# Design review: a nanobody against a bacterial metallopeptidase family protein

The starting design was a 113-residue nanobody (VHH) directed at a bacterial metallopeptidase family protein, or possibly one domain of it.

Target sequence: MPHPKLLRLAETEVERARGQLPEEVRAASEECLVTYEDIEDALEEDDELPDDLLGLFEGYNRMDPLPAGPADMPRIRLFLDNLWDYASGDEHQYRKEVRVTWLHELGHYLGWGEEEIEALGLG

Starting nanobody: EVQLVESGGGVVQPGGSLRLSCVASRITVGEKLMAWYRQTPGNQRDWLATITSGGRTNYADSVKGRFTVSRDNAKNTVYLQMNSLRPEDTALYYCRDLLSSYWGQGTLVTVSS

Structure prediction before any mutation:
Amino acid sequence: MPHPKLLRLAETEVERARGQLPEEVRAASEECLVTYEDIEDALEEDDELPDDLLGLFEGYNRMDPLPAGPADMPRIRLFLDNLWDYASGDEHQYRKEVRVTWLHELGHYLGWGEEEIEALGLG
Amino acid sequence: EVQLVESGGGVVQPGGSLRLSCVASRITVGEKLMAWYRQTPGNQRDWLATITSGGRTNYADSVKGRFTVSRDNAKNTVYLQMNSLRPEDTALYYCRDLLSSYWGQGTLVTVSS
Repeated sequence: MPHPKLLRLAETEVERARGQLPEEVRAASEECLVTYEDIEDALEEDDELPDDLLGLFEGYNRMDPLPAGPADMPRIRLFLDNLWDYASGDEHQYRKEVRVTWLHELGHYLGWGEEEIEALGLG
Repeated sequence: EVQLVESGGGVVQPGGSLRLSCVASRITVGEKLMAWYRQTPGNQRDWLATITSGGRTNYADSVKGRFTVSRDNAKNTVYLQMNSLRPEDTALYYCRDLLSSYWGQGTLVTVSS
């Protein structure tokens, strides 16, 4: 279970970043669930994950045809303990890295590169 | 089916100008996030410019100040005005609804002295 403070900060930062997106992109981003996790809990479920992940996009991206195979909803996993460690326990850096990581993973869902995300003026 | 038809390409000397058009059918460009891309042989398509449904525009650094994206909703058309063209702008140019997978055949721009 993530630490309650880290969870609140991450949820707030993701909502703030989503609110800065153009409306059509914001609507598309709402199709992709966000989960706030600890990497230790994730490794108990799947020990093949890298133990230093900051975020991970899973599921079918927006540009693929709907699958004939297993139906997984698209989701972005944020590993808050790793994000906090990456930020060296600095709250400002933690919020920045949450935003950067979420936007990177959203780009995977949208089928976009870094240039498209940066061009929308997020940052 | 959605169609995006690019036109206005041609051969122009360095320093010249061209205006590209992208006429859409079966979508309303004024409701979409529309973008221009270009591609040289053997390379991936490069993003150039975006116009949002609200009219906000953004540009890649390589074209900022020289290219302008606009649209005419009555004609369901997106434009790319290209000024101060350089030989490195030679490419096949595409428009796109950025939240879809549709691409046209593109329009060729050649900048050559």

All structures and binding effects described here came from computation, not laboratory measurement. Numbering runs sequentially along each chain rather than by an antibody scheme.

The nanobody sat against helical target residues E24, E115, E116 and A119 and loop residues P22, R62 and W112. Binder L33 in CDR1 and L99 in CDR3 both leaned on target E24 and W112, and L99 made a backbone hydrogen bond with target R62. Binder L98 lay against W112 and formed a backbone hydrogen bond with it.

In CDR2, T52 rested on target P22, S53 hydrogen-bonded to target E24, and N58 bonded to the backbone of target A119. From the framework, Y37 hydrogen-bonded to target E116, and W47 covered target E115, E116 and A119.

Each mutant was compared with its parent, the best design up to that point.

## 1. R56Y/L98Q

R56Y/L98Q gave a large gain in predicted affinity. Binder Q98 kept the leucine's contact and backbone bond with target W112 and added a hydrogen bond to target E116, plausibly because an amide suits a neighbouring carboxylate. Binder R56 had grazed target P22 and L120, whereas Y56 made no lasting contact.

Elsewhere in the binder, Y37 settled against target E116, N58 lost its bond to target A119, and D61 gained a backbone bond to target E115 despite their like charges. Neither change was tested alone. The mutant became the parent.

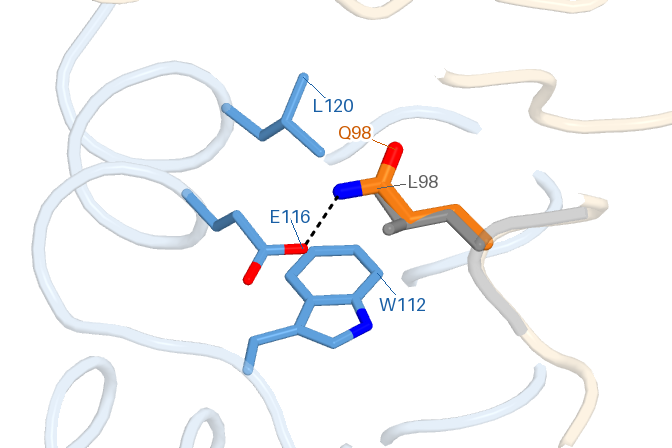
L98Q beside target W112, E116 and L120, with the old side chain in gray, the new one in orange and target residues in blue. Here and below, any dashes link polar atoms that lie close in one sampled model; a bond that most other predictions lack is treated as absent in the text.

## 2. S53G/N58F/Q98S

S53G/N58F/Q98S was flagged as probably tighter than the parent. Binder 58 moved from target A119 to P22 and L120, a nonpolar patch suited to a phenyl ring, and binder T50 also reached L120. G53 and S98 gave up side-chain hydrogen bonds to target E24 and E116 but kept their backbone bonds to E24 and W112.

The new hydrophobic contact may have outweighed those losses, though its contribution was not isolated. All three changes were carried forward.

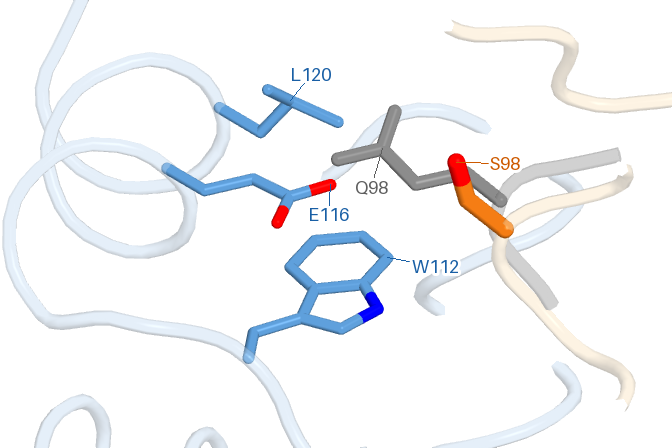
Q98S with target W112, E116 and L120.

## 3. T28I/T57L/S101L

Under T28I/T57L/S101L, predicted binding was about the same. Binder positions 28 and 57 had no sustained target contact before or after. L101 lay against target M63, which the serine had only brushed, but this nonpolar pairing brought no evident benefit. The parent was retained.

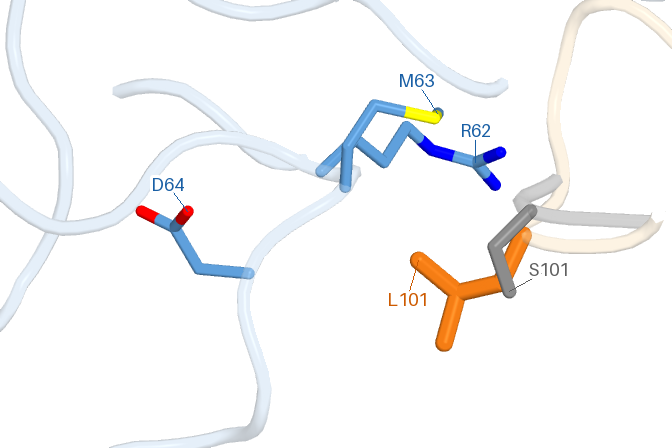
S101L near target R62, M63 and D64.

## 4. T57L/S101L

When the binder carried only T57L/S101L, its computed affinity held roughly steady. Binder L57 stayed off the target, L101 again met target M63, and W47 added contact with target L120. Comparison with the previous mutant suggested that T28I mattered little. Neither change was kept.

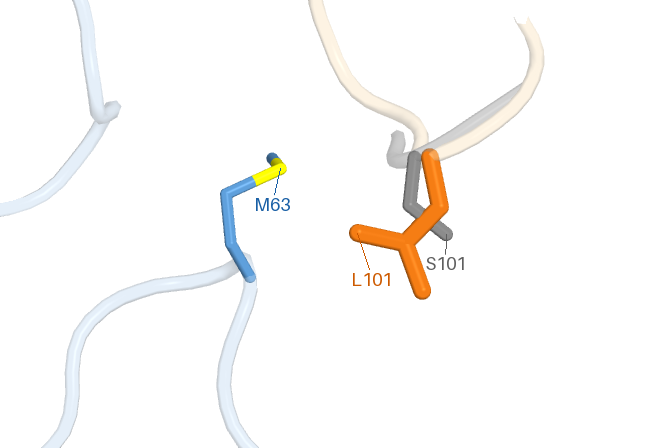
S101L next to target M63.

## 5. L33F/S100Y

Given L33F/S100Y, the binder was predicted to bind far worse. In the parent, binder L33 sat against target W112 and L120, while S100 skimmed target R62 and M63. The mutant could not be placed reliably, so its contacts were unknown. Either ring may have been too bulky for its site. The parent stood.

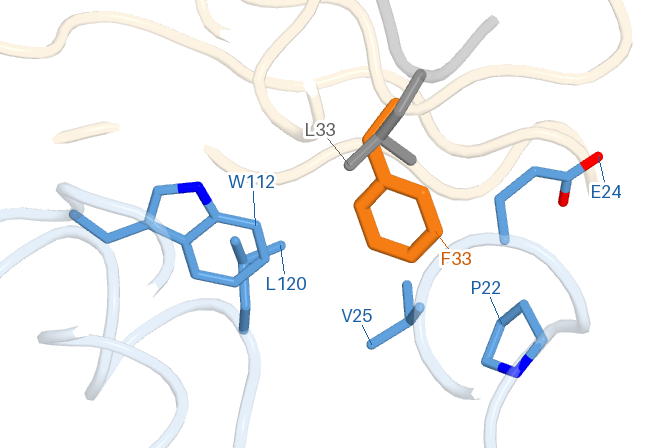
L33F among target P22, E24, V25, W112 and L120.

## 6. F58E/S101W

With F58E/S101W, binding was likely to be much poorer, and no dependable binding mode emerged. Binder 58 traded the ring covering target P22 and L120 for a carboxylate, a poor match for nonpolar surface on an acidic target. Binder 101, previously just touching target M63, had accepted leucine, but tryptophan is larger and may have contributed. Both changes were dropped.

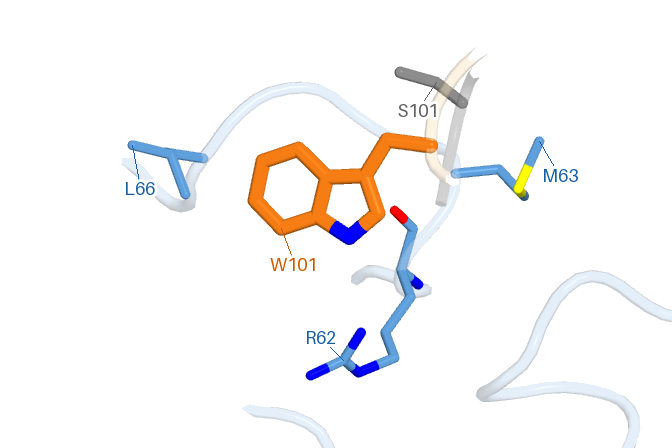
S101W near target R62, M63 and L66.

## 7. G53V/S98I

G53V/S98I brought a large loss in predicted affinity, with no trustworthy placement. Binder G53 and S98 had made backbone hydrogen bonds to target E24 and W112, respectively. Valine and isoleucine branch right beside the backbone and could have disturbed either bond. The parent was unchanged.

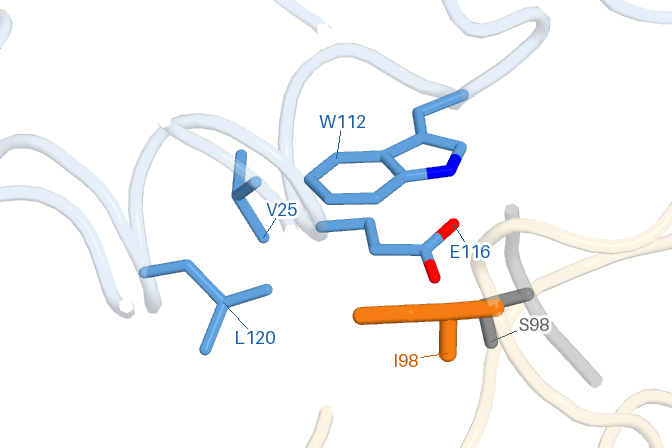
S98I with target V25, W112, E116 and L120.

## 8. S98D/S100T

S98D/S100T registered as probably far looser than the parent, and its position on the target was uncertain. Aspartate replaced the binder serine lying against target W112, at a site where glutamine had reached target E116, so charge repulsion was plausible. The added methyl at binder 100, on the fringe by target R62 and M63, could not be ruled out. The mutant was set aside.

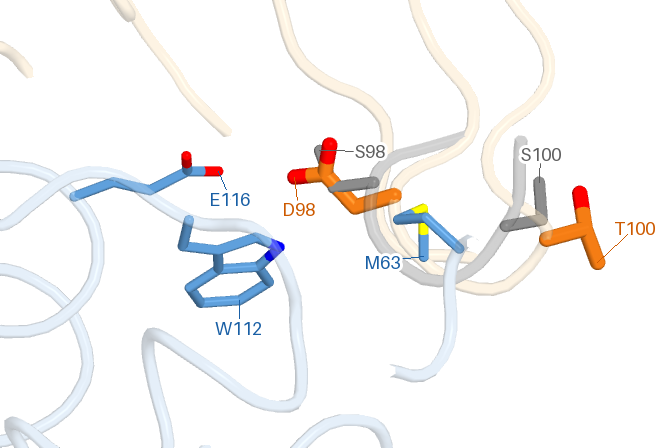
S98D and S100T, overlaid on the parent's pose, with target M63, W112 and E116.

## 9. G53W/L99E

Under G53W/L99E, modelled binding was much worse and the complex was poorly defined. Binder L99 had supplied nonpolar contact with target E24 and W112, and glutamate would bring like charge toward E24. Tryptophan at binder 53 added great bulk where glycine's backbone bonded to that same residue. Either could explain the result, and neither was kept.

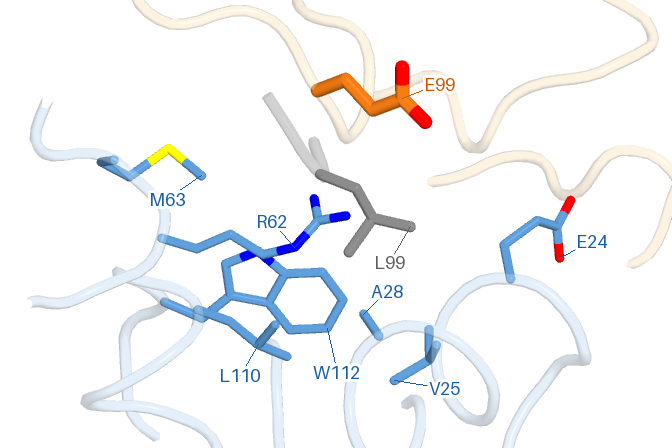
L99E, overlaid on the parent's pose, among target E24, V25, A28, R62, M63, L110 and W112.

## 10. G54A/F58Y

When the binder carried G54A/F58Y, its predicted affinity rose. Binder Y58 covered target P22 and L120 as phenylalanine had, and A54, like the glycine, only grazed target E24. The contacts did not explain the gain. Alanine may have steadied CDR2, or the tyrosine hydroxyl may have suited a partly exposed site. This mutant became the parent.

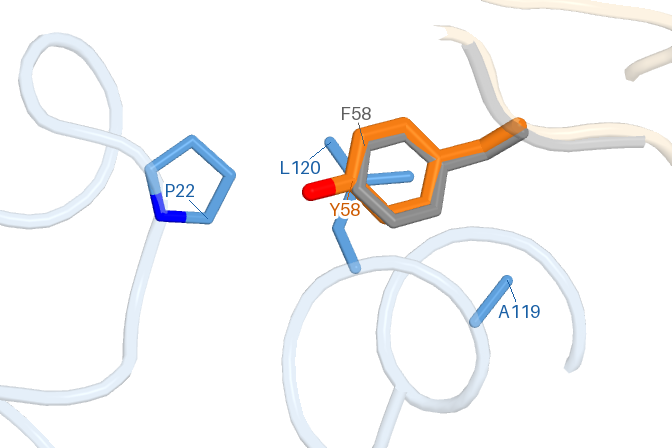
F58Y against target P22, A119 and L120.

## 11. Y58R/S100N

Given Y58R/S100N, the binder was expected to bind far worse, and it found no convincing orientation. Arginine removed the binder ring from target P22 and L120, while asparagine replaced a serine in slight contact with target M63. With both glutamate and arginine at 58 appearing in weaker predictions, the site seemed to prefer a ring to either charge, although each had a companion change. The parent stayed.

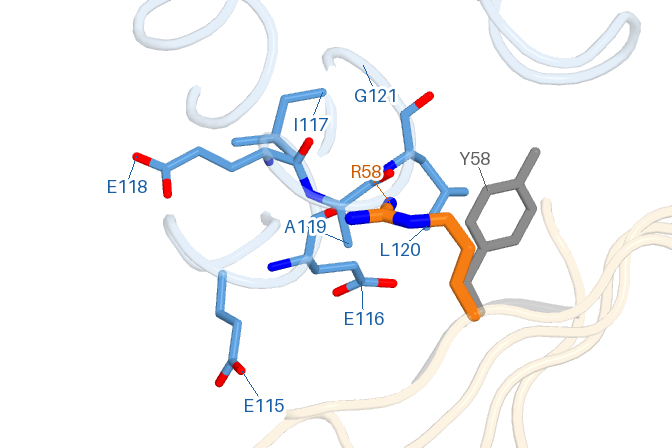
Y58R, overlaid on the parent's pose, beside target residues E115 through G121.

## 12. G53R/S98A/L99V

With G53R/S98A/L99V, computed binding was much poorer and no reliable complex formed. All three binder positions had made backbone hydrogen bonds, to target E24, W112 and R62 in that order. Valine may have been too short to replace leucine against E24 and W112, alanine removed a hydroxyl, and arginine may have crowded CDR2 despite its complementary charge. None was carried forward.

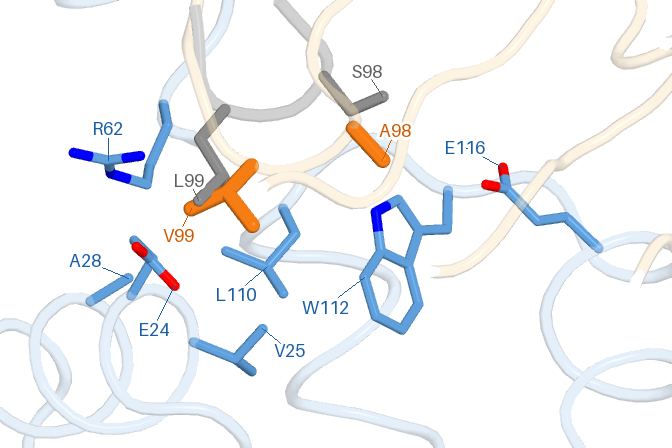
L99V and S98A with target E24, V25, A28, R62, L110, W112 and E116.

## 13. E31R/L99W

E31R/L99W produced a steep drop in predicted affinity and left the docking unresolved. Binder E31 had only lightly touched target E24, and reversing its charge would ordinarily suit that neighbour. Suspicion therefore fell more on tryptophan, which may not have fitted where binder L99 met target E24 and W112. The parent was retained.

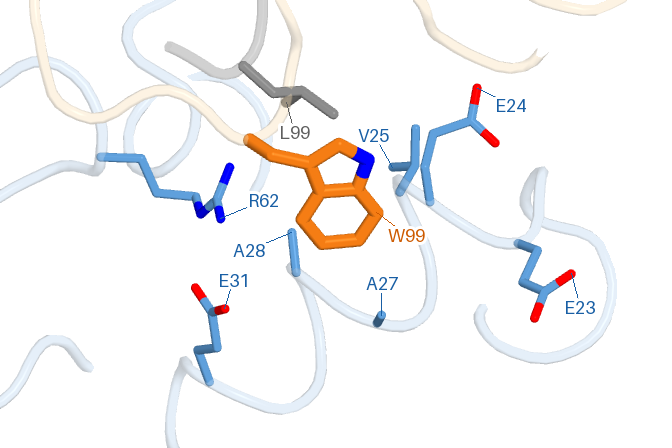
L99W near target E23, E24, V25, A27, A28, E31 and R62.

## 14. A54G/L99F

A54G/L99F was marked as probably much looser than the parent. Binder F99 still touched target W112 and reached V25 and L110, but lost the leucine's contact with target E24 and backbone bond to R62. Binder G54 lost its faint contact with E24.

Earlier parents had tolerated G54, making the ring the likelier cause. Its new hydrophobic contacts apparently did not compensate for the lost ones. Both changes were discarded.

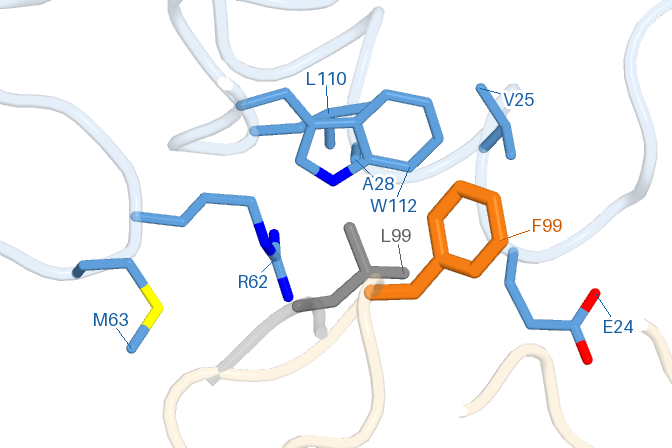
L99F among target E24, V25, A28, R62, M63, L110 and W112.

## 15. L33Y/S101K

Under L33Y/S101K, predicted binding was far worse. Binder Y33 kept the leucine's contacts with target V25, W112 and L120 but not E24, and K101 lay along target M63. Binder K32 gained a salt bridge to target E24, Y58 reached target A119, and R96 bonded to the backbone of target L110.

However, binder T52 left target P22 and G53 lost its backbone bond to E24. The larger residue at 33 may have pushed CDR2 away. The parent stood.

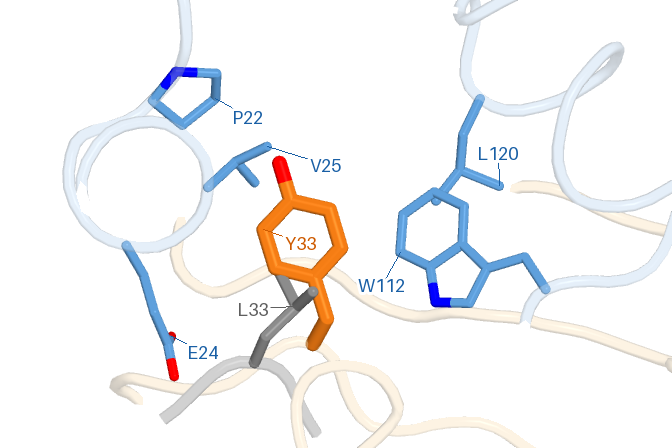
L33Y with target P22, E24, V25, W112 and L120.

## 16. Y58F/S98I

When the binder carried Y58F/S98I, its modelled affinity fell sharply. Binder I98 preserved the contact and backbone bond with target W112, while F58 kept target L120 but shifted from P22 to A119. Binder L33 lost L120, T52 lost P22, and G53 lost its bond to target E24.

An earlier parent had carried F58, so I98 was the stronger suspect. Since leucine had occupied 98 at the start, branching near the backbone seemed a better explanation than hydrophobicity. The mutant was not adopted.

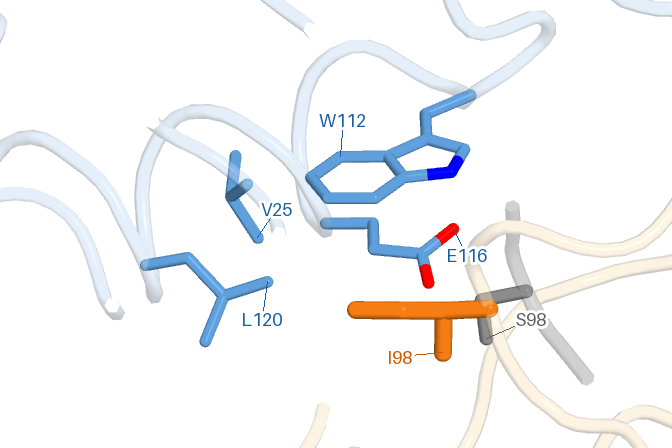
S98I beside target V25, W112, E116 and L120.

## The resulting design and what the target wants

The best design was mutant 10, which differed from the start by S53G/G54A/R56Y/N58Y/L98S. Its interface was confidently modelled, and it was predicted to bind far better than the starting nanobody.

Final sequence: EVQLVESGGGVVQPGGSLRLSCVASRITVGEKLMAWYRQTPGNQRDWLATITGAGYTYYADSVKGRFTVSRDNAKNTVYLQMNSLRPEDTALYYCRDSLSSYWGQGTLVTVSS

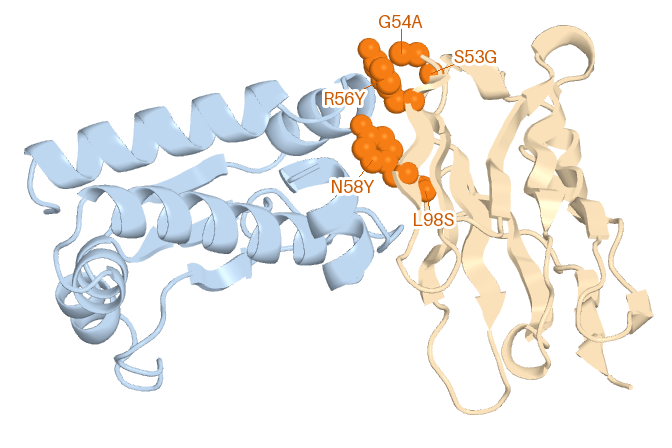
The final complex, with the target in pale blue, the binder in pale orange and side chains that differ from the start as orange spheres.

The predictions favored leucines at binder 33 and 99 around target E24 and W112, with L33 also reaching V25 and L120. They favored an aromatic ring at binder 58 over target P22 and L120, flanked by T50 and T52. Glycine at binder 53 and serine at 98 preserved backbone bonds to target E24 and W112, alongside the bond from binder L99 to target R62. Framework Y37, W47 and D61, never varied, held the target helix spanning E115 to L120.

The predictions disfavored aromatics at binder 33, any tested replacement of L99, charge at 58, branched or large residues at 53, and isoleucine or aspartate at 98. Every mutant that altered binder S100 also fared badly. These warnings all came from combined changes, so individual blame remained an inference. Extra hydrophobicity at binder 28, 57 and 101 offered no predicted benefit. Overall, the models favored closely fitting nonpolar side chains that left the backbone hydrogen bonds intact.